Designing a minibinder against an LprI-like domain

A tryptophan stands out on the target surface considered here, among small residues, methionines and a scattering of acidic side chains. The target is a lysozyme inhibitor LprI-like N-terminal domain-containing protein from Roseobacteraceae, and the binder is a helical protein of 64 residues. Every structure and binding effect described here is computed, and none is measured.

Target sequence: MRIALLAVMLAGPVAAQERVFDASVAEACLESVGVSGAFEDCVGQAAERCMDETDGGQTTAGMSQCLQAEAQWWDTVLNATYGELLAFSKEADAANGVEVPSQETALRDMQRAWIGYRDAKCGFERSQWGRGSGAGPAVAACLMEETAQQARVLKSALPE

Starting binder: RYRPEKFLRYLVRMFKRRFERKNGRPAGPEDADEFLEFLKEIFDDLDKELPELAKELYLEEVSQ

Here is the predicted structure of the unmutated complex.
């Protein structure tokens, strides 16, 4: 059944699959544990709820979609945290002068290297499935876990 | 041939959390067959070595 455009113009869902992803599961866990040793317990929980609640969520396609959704959420956390840390680093550089190594340059260099590392690591993990149907979900899970860990790294570097 | 331990360990953790929500108790060694059925329902092309590795990783995790 098609759903026509309604009062919200232009962008109503049309014949779209309903992925049931609720970021509040991950948000609540992160609020509770922060960057502590329990942080890893938070990673994957929203995706798992998504798999349980989405029609077809217990297929390789559904798993991949739900894991990608949590990975995208961790990406938003990472980018927001990066923006905060970048602003802090620029202020520190202005206060410390040019005689010391730049925090802004080091931060930018680290993130650039991390992107390359993430892609290579997740490519290697994918290769361990050969042609198996687990390869897609494995990549999505790898991206989710790596992005969450880097978000943790950047959060740990912020002044609290 | 293929030993994708990291993703299989993720699947073990995922099963454990789901199992506990569903059953109100932690998953234990006696639940290994249910874990393997969980995998077979999702991955219908698993080869013989992957189920053995997956069981090994499951038992390692729930025995700690």

That tryptophan is the target's Trp129, and the binder's Pro4, Phe7 and Leu8 gather against it. Farther along, the binder's first helix offers arginines to the target's Glu48 and Asp52, while its Ile42 and Phe43 meet the target's Met63. Each mutant is built from the running best, initially this design, and compared with it.

Does tryptophan in place of Pro4 make the modelled association less stable? Yes, less stable. Proline lies in the binder's opening loop against the target's Gln128 and Trp129. The mutant has no reliably predicted position on the target, so one can only infer that the large ring fits poorly or that the loop misses proline's rigidity.

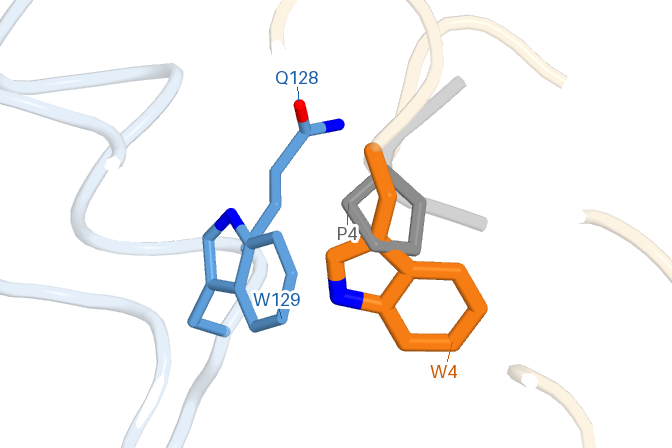
Tryptophan in place of Pro4 near the target's Gln128 and Trp129, with the old side chain gray, the new one orange and target residues blue. These views use one predicted model apiece and draw its polar contacts as dashes; only those that persist from model to model count as bonds in the text.

Do tyrosine in place of Phe7 and valine in place of Ile42 reduce predicted binding? Yes, they reduce it. Phe7 nestles among the target's Trp129, Pro137, Ala138 and Ala141, and Ile42 touches its Met63. A hydroxyl may be unwelcome in that nonpolar patch, and valine has less reach, but the mutant's placement is too uncertain to show either effect.

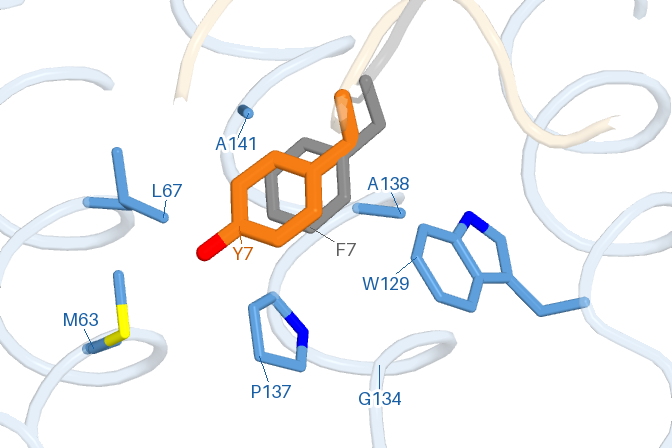
Tyrosine in place of Phe7, with the target's Trp129, Pro137, Ala138 and Ala141.

Is predicted binding diminished with leucine in place of Pro51? No, it is enhanced, and this mutant becomes the running best. Neither residue, in the binder's third helix, keeps contact with the target. Leucine suits a helix better and may act through the fold. Elsewhere, the binder's Tyr10 gains a hydrogen bond to the target's Glu48 and its Leu11 reaches Met63, although its Leu50 leaves Trp129.

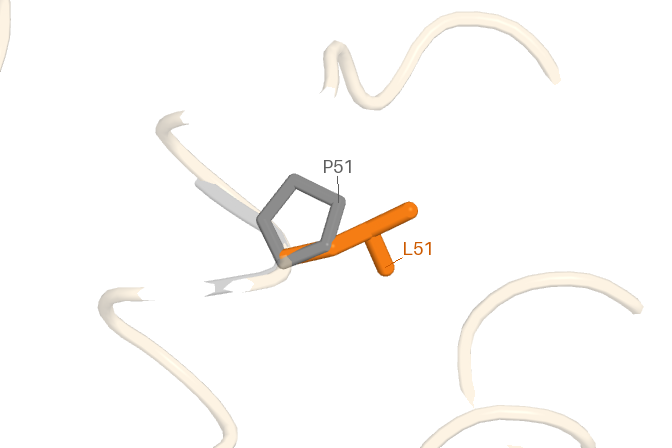
Leucine in place of Pro51, with no target residue near enough to draw.

In the model, do methionine in place of Ile42 and glutamine in place of Asp45 tighten or loosen the complex? They loosen it greatly. Methionine keeps the target's Met63 but loses Thr59. Asp45, in a binder loop, hydrogen-bonds to both the side chain and backbone of the target's Ser133, whereas glutamine leaves only a link between backbones. Short aspartate plausibly fits this loop better, though either swap could be responsible.

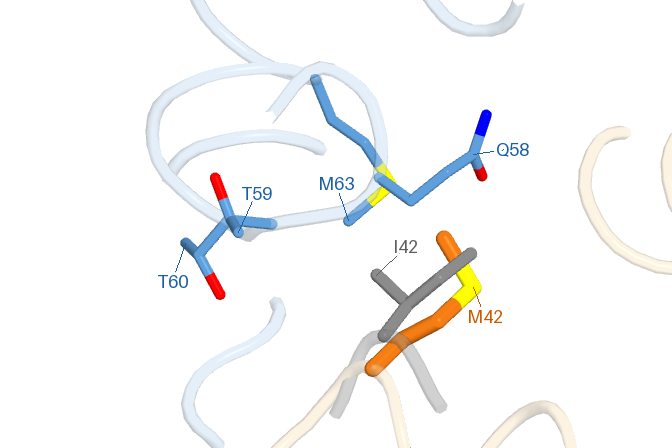
Methionine in place of Ile42, with the target's Gln58, Thr59, Thr60 and Met63.

With glycine in place of Glu41, is the mutant predicted to bind more strongly or weakly than the running best? Neither, it is about on par and is set aside. Both residues, in the binder's second helix, only graze the target's Gln58, so there seems little to lose.

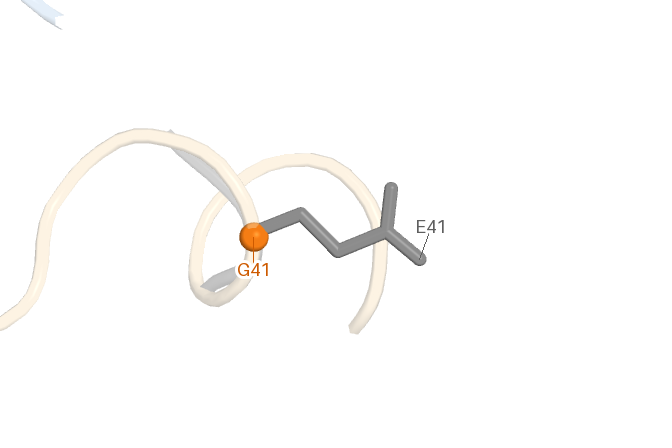
Glycine in place of Glu41, with no target residue in the view.

How should a mutant with lysine in place of both Tyr10 and Arg18 rank in predicted binding? Below the running best. In the first helix, Tyr10 bonds to the target's Glu48 and rests on Leu67 and Met144, while its replacement turns to a salt bridge with Glu145. Lys18 trades a hydrogen bond to the target's Gln58 for a bridge to Asp52. The new charge pairs apparently do not repay what is lost.

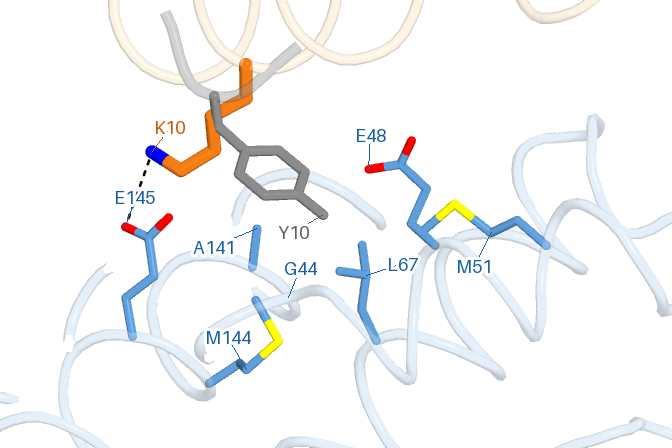
Lysine in place of Tyr10, with the target's Glu48, Leu67, Met144 and Glu145.

Does phenylalanine in place of Arg3 destabilize the modelled association? No, stability is about the same, and the running best stays. Either side chain merely brushes the target's Gln128, which may explain the indifference. The neighbouring binder residue Tyr2 loses its hold on the target's Gln128 and Gly130 at no evident cost.

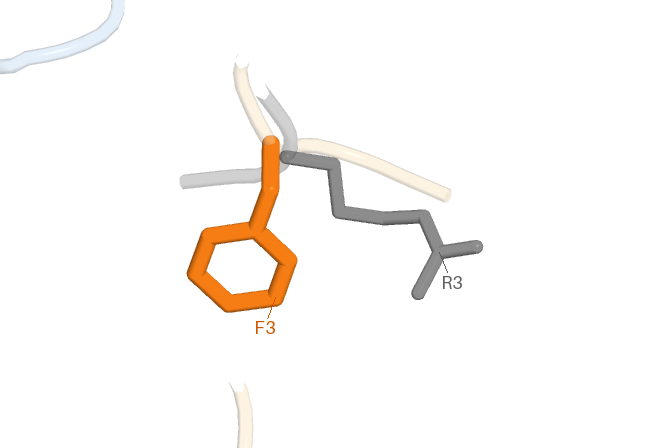
Phenylalanine in place of Arg3, shown without target residues because none is close enough.

Do tyrosine in place of Pro4 and isoleucine in place of Lys6 reduce predicted binding? Yes, it drops. Tyrosine keeps proline's contacts with the target's Gln128 and Trp129, but the binder's Leu8 slips off Trp129. Isoleucine still touches the target's Glu125 and escapes the like charge of Lys121, yet forfeits a salt bridge to Glu146. Crowding in the loop or a nonpolar group among acids could explain the decline.

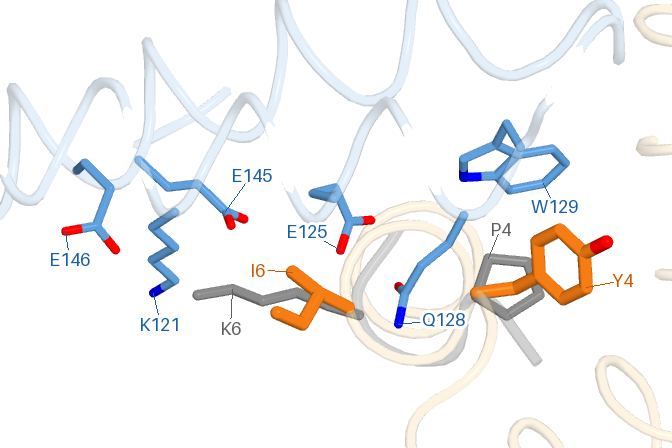
Tyrosine in place of Pro4 and isoleucine in place of Lys6, with the target's Glu125, Gln128, Trp129 and Glu146.

Is computed binding diminished with arginine in place of Tyr2 and tyrosine in place of Phe43? Yes, sharply. Arginine keeps the target's Gln128 but loses Gly130. Tyr43, in the loop after the second helix, retains the target's Thr60, Ser133 and Gly134 and adds Met63 and Pro137, while the binder's Leu11 and Met14 lose Met63. Its hydroxyl may disturb this cluster, though the swaps cannot be separated.

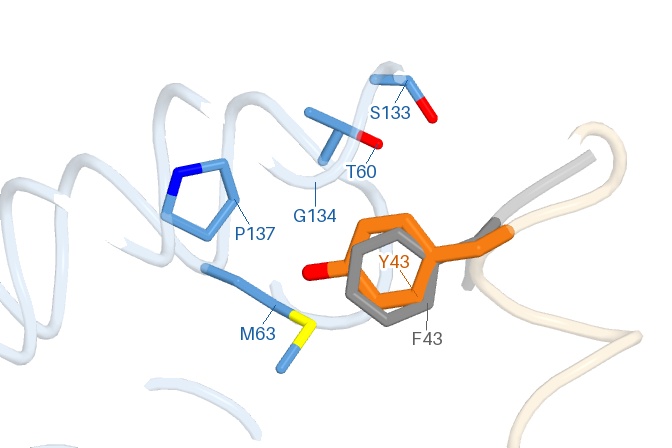
Tyrosine in place of Phe43, with the target's Thr60, Met63, Ser133, Gly134 and Pro137.

Do leucine in place of Tyr2 and histidine in place of Arg17 tighten or loosen the modelled complex? Neither, it is essentially unchanged, and the swaps are not kept. Leucine also holds the target's Gln128 without Gly130, hinting that this loss alone did not sink the previous mutant. Histidine replaces the salt bridge to the target's Glu48 with a hydrogen bond, apparently an adequate substitute.

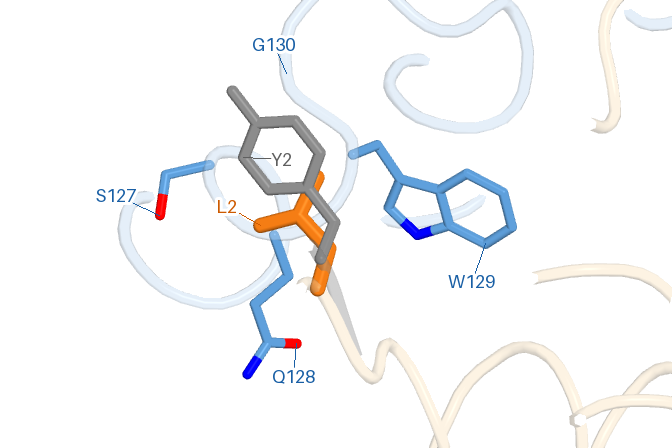
Leucine in place of Tyr2, with the target's Gln128, Trp129 and Gly130.

Do glutamate in place of Lys6 and tryptophan in place of Phe38 make a stronger or weaker predicted binder? Stronger, and both swaps enter the running best. Phe38, in the second helix, hardly reaches the target's Gln58, whereas tryptophan, whose ring carries an NH donor, hydrogen-bonds to it. Glu6 loses the bridge to the target's Glu146 and faces like charges at Glu125 and Glu145. Tryptophan thus seems the likelier contributor, although it is not tested alone.

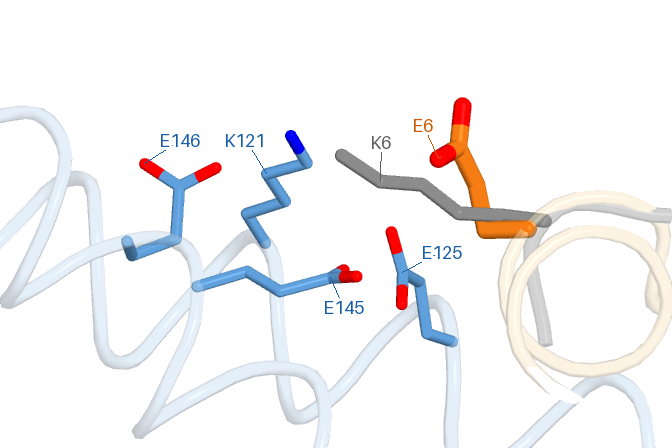
Glutamate in place of Lys6, with the target's Lys121, Glu125, Glu145 and Glu146.

Where does predicted binding rank with lysine in place of Glu6 and arginine in place of Lys16? Above the running best, so this mutant takes over. The restored lysine lies against the target's Glu125, probably relieving repulsion between acids, though it is again near Lys121. Position 16 has no lasting target contact with either residue. Elsewhere, the binder's Leu11 regains the target's Met63 and its Arg17 bonds to the backbone of Val43.

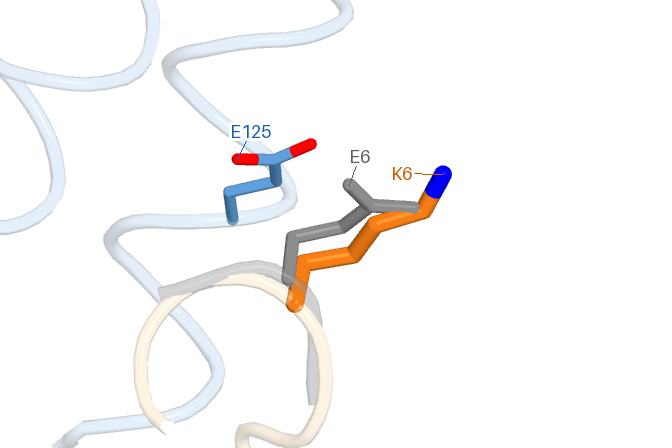
Lysine in place of Glu6, beside the target's Glu125.

Do glutamate in place of Arg17 and phenylalanine in place of Arg18 make the predicted association less stable? Yes, it weakens. The arginines form salt bridges with the target's Glu48 and Asp52, and both are lost. Glu17 now confronts Glu48 with its own negative charge. Phe18 spreads over the target's Glu48, Met51, Asp52 and Gln58, but a nonpolar ring is probably poor company for those acids.

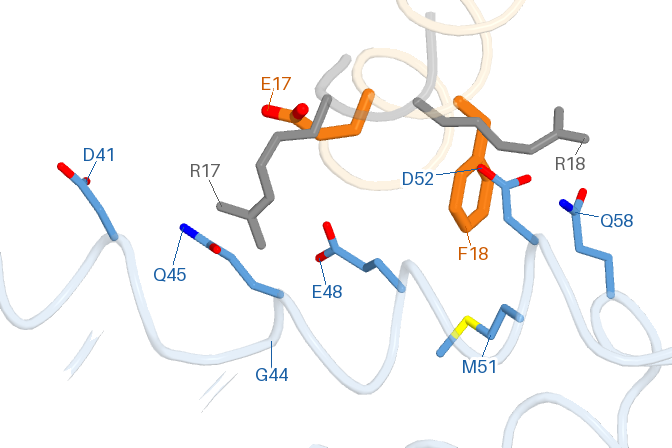
Glutamate in place of Arg17 and phenylalanine in place of Arg18, with the target's Glu48, Met51, Asp52 and Gln58.

Do phenylalanine in place of Arg3 and glutamate in place of Asn23 reduce computed binding? No, binding holds, and the running best is unchanged. Phe3 gives up arginine's faint contact with the target's Gln128, and position 23, in the first helix, stays clear of the target. Both appear peripheral.

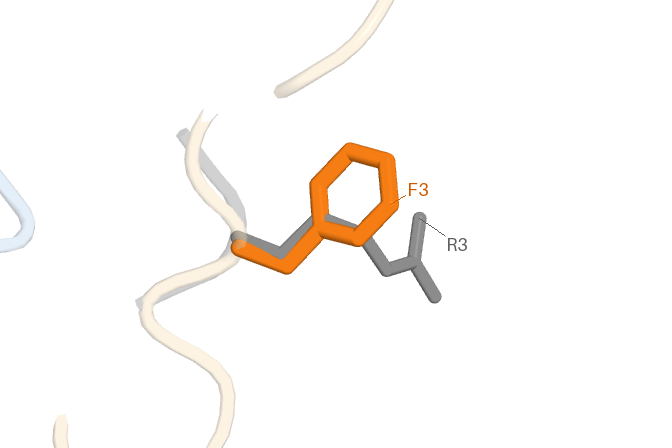
Phenylalanine in place of Arg3, with no target residue within drawing distance.

Is predicted binding diminished with arginine in place of Lys6 and phenylalanine in place of Tyr58? Yes, diminished. Arginine forms salt bridges with the target's Glu125, Glu145 and Glu146, while the binder's position 58, in the third helix, makes no sustained target contact. The binder's Tyr10 loses the target's Ala141 and its Leu11 loses Met63, but the contacts do not clearly explain the result.

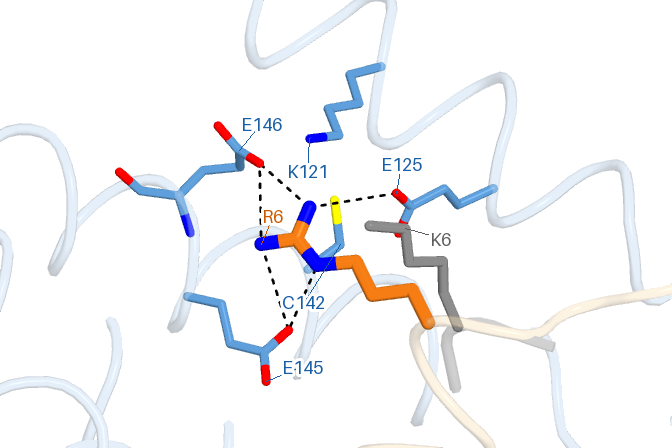
Arginine in place of Lys6, with the target's Lys121, Glu125, Glu145 and Glu146.

In the model, do asparagine in place of Tyr10 and tryptophan in place of Arg13 tighten or loosen the complex? Neither, so the running best remains. Asparagine surrenders tyrosine's bond to the target's Glu48 and its packing on Leu67. Arg13 scarcely meets the target's Glu145, whereas tryptophan settles on Gly44 and Gln45. One ring may compensate for the other.

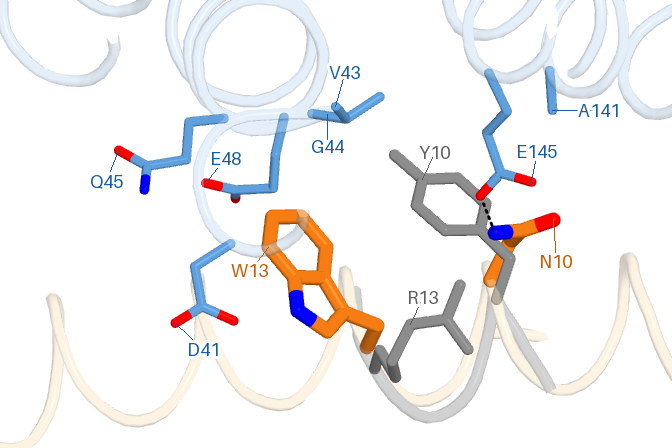
Asparagine in place of Tyr10 and tryptophan in place of Arg13, with the target's Gly44, Gln45, Glu48 and Ala141.

With glutamate in place of Pro4 and leucine in place of Phe43, is the predicted binder stronger or weaker? Weaker. Glutamate keeps the target's Trp129 but loses Gln128, and leucine keeps Ser133 and Gly134 but loses Met63. Thinner packing at either place could account for this.

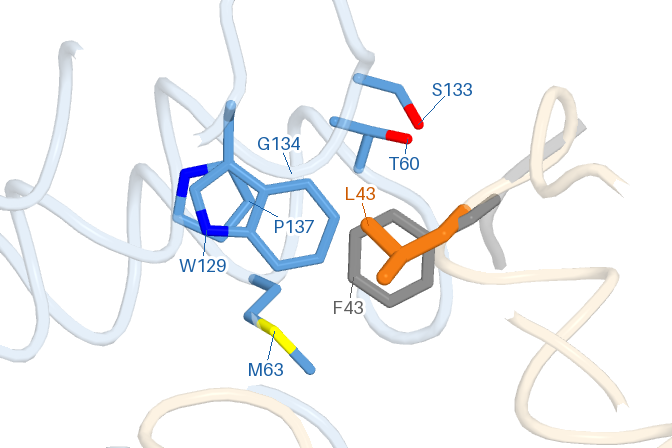
Leucine in place of Phe43, with the target's Met63, Ser133 and Gly134.

How does lysine in place of both Tyr10 and Arg18 rank in predicted binding on the present background? Below the running best, as before. Lys18 preserves the bridge to the target's Asp52. Lys10 pairs with the target's Glu125 and Glu145 but abandons Glu48, Leu67 and Ala141, making it the likelier cause, though the swaps again come together.

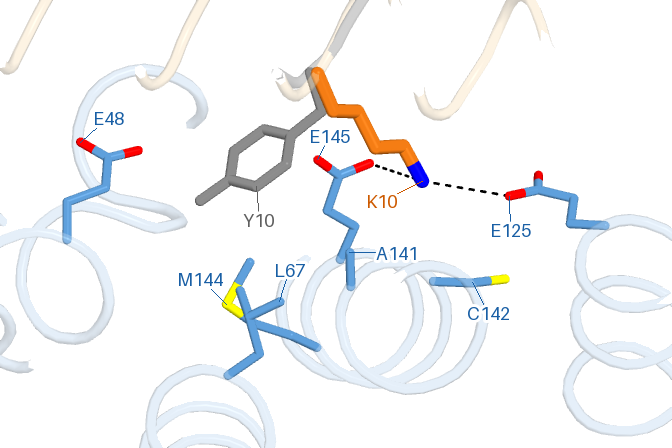
Lysine in place of Tyr10, with the target's Glu48, Leu67, Glu125, Ala141 and Glu145.

The best design overall carries arginine in place of Lys16, tryptophan in place of Phe38 and leucine in place of Pro51. It is predicted to bind far better than the start, with a confidently modelled interface.

Final binder: RYRPEKFLRYLVRMFRRRFERKNGRPAGPEDADEFLEWLKEIFDDLDKELLELAKELYLEEVSQ

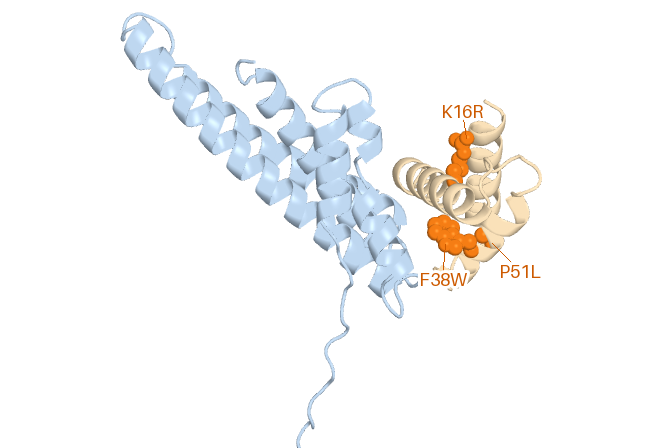
The final complex, with the target pale blue, the binder pale orange and side chains that differ from the start as orange spheres.

The predictions favor a binder that surrounds the target's Trp129 with nonpolar side chains, here Pro4, Phe7, Leu8 and Leu46, and covers its Met63 with Leu11, Met14, Ile42 and Phe43. They favor a short hydrogen-bonding residue, Asp45, at the target's Ser133, and designs with Trp38 reaching its Gln58. Opposite the target's Glu48 and Asp52 they prefer positive or hydrogen-bonding groups at binder positions 17 and 18. Lysine suits position 6, tyrosine suits position 10 unless perhaps a nearby ring compensates, and leucine helps at position 51, away from the target. Positions 3, 23 and 41 look tolerant.

The predictions disfavor bulk at binder position 4 and, with the caution due to paired swaps, added hydroxyls at 7 and 43, replacements for Ile42 and Asp45, and an acid facing the target's Glu48. They also discourage giving up packing for salt bridges to the target's Glu125, Glu145 and Glu146, since mutants rich in those bridges repeatedly rank lower.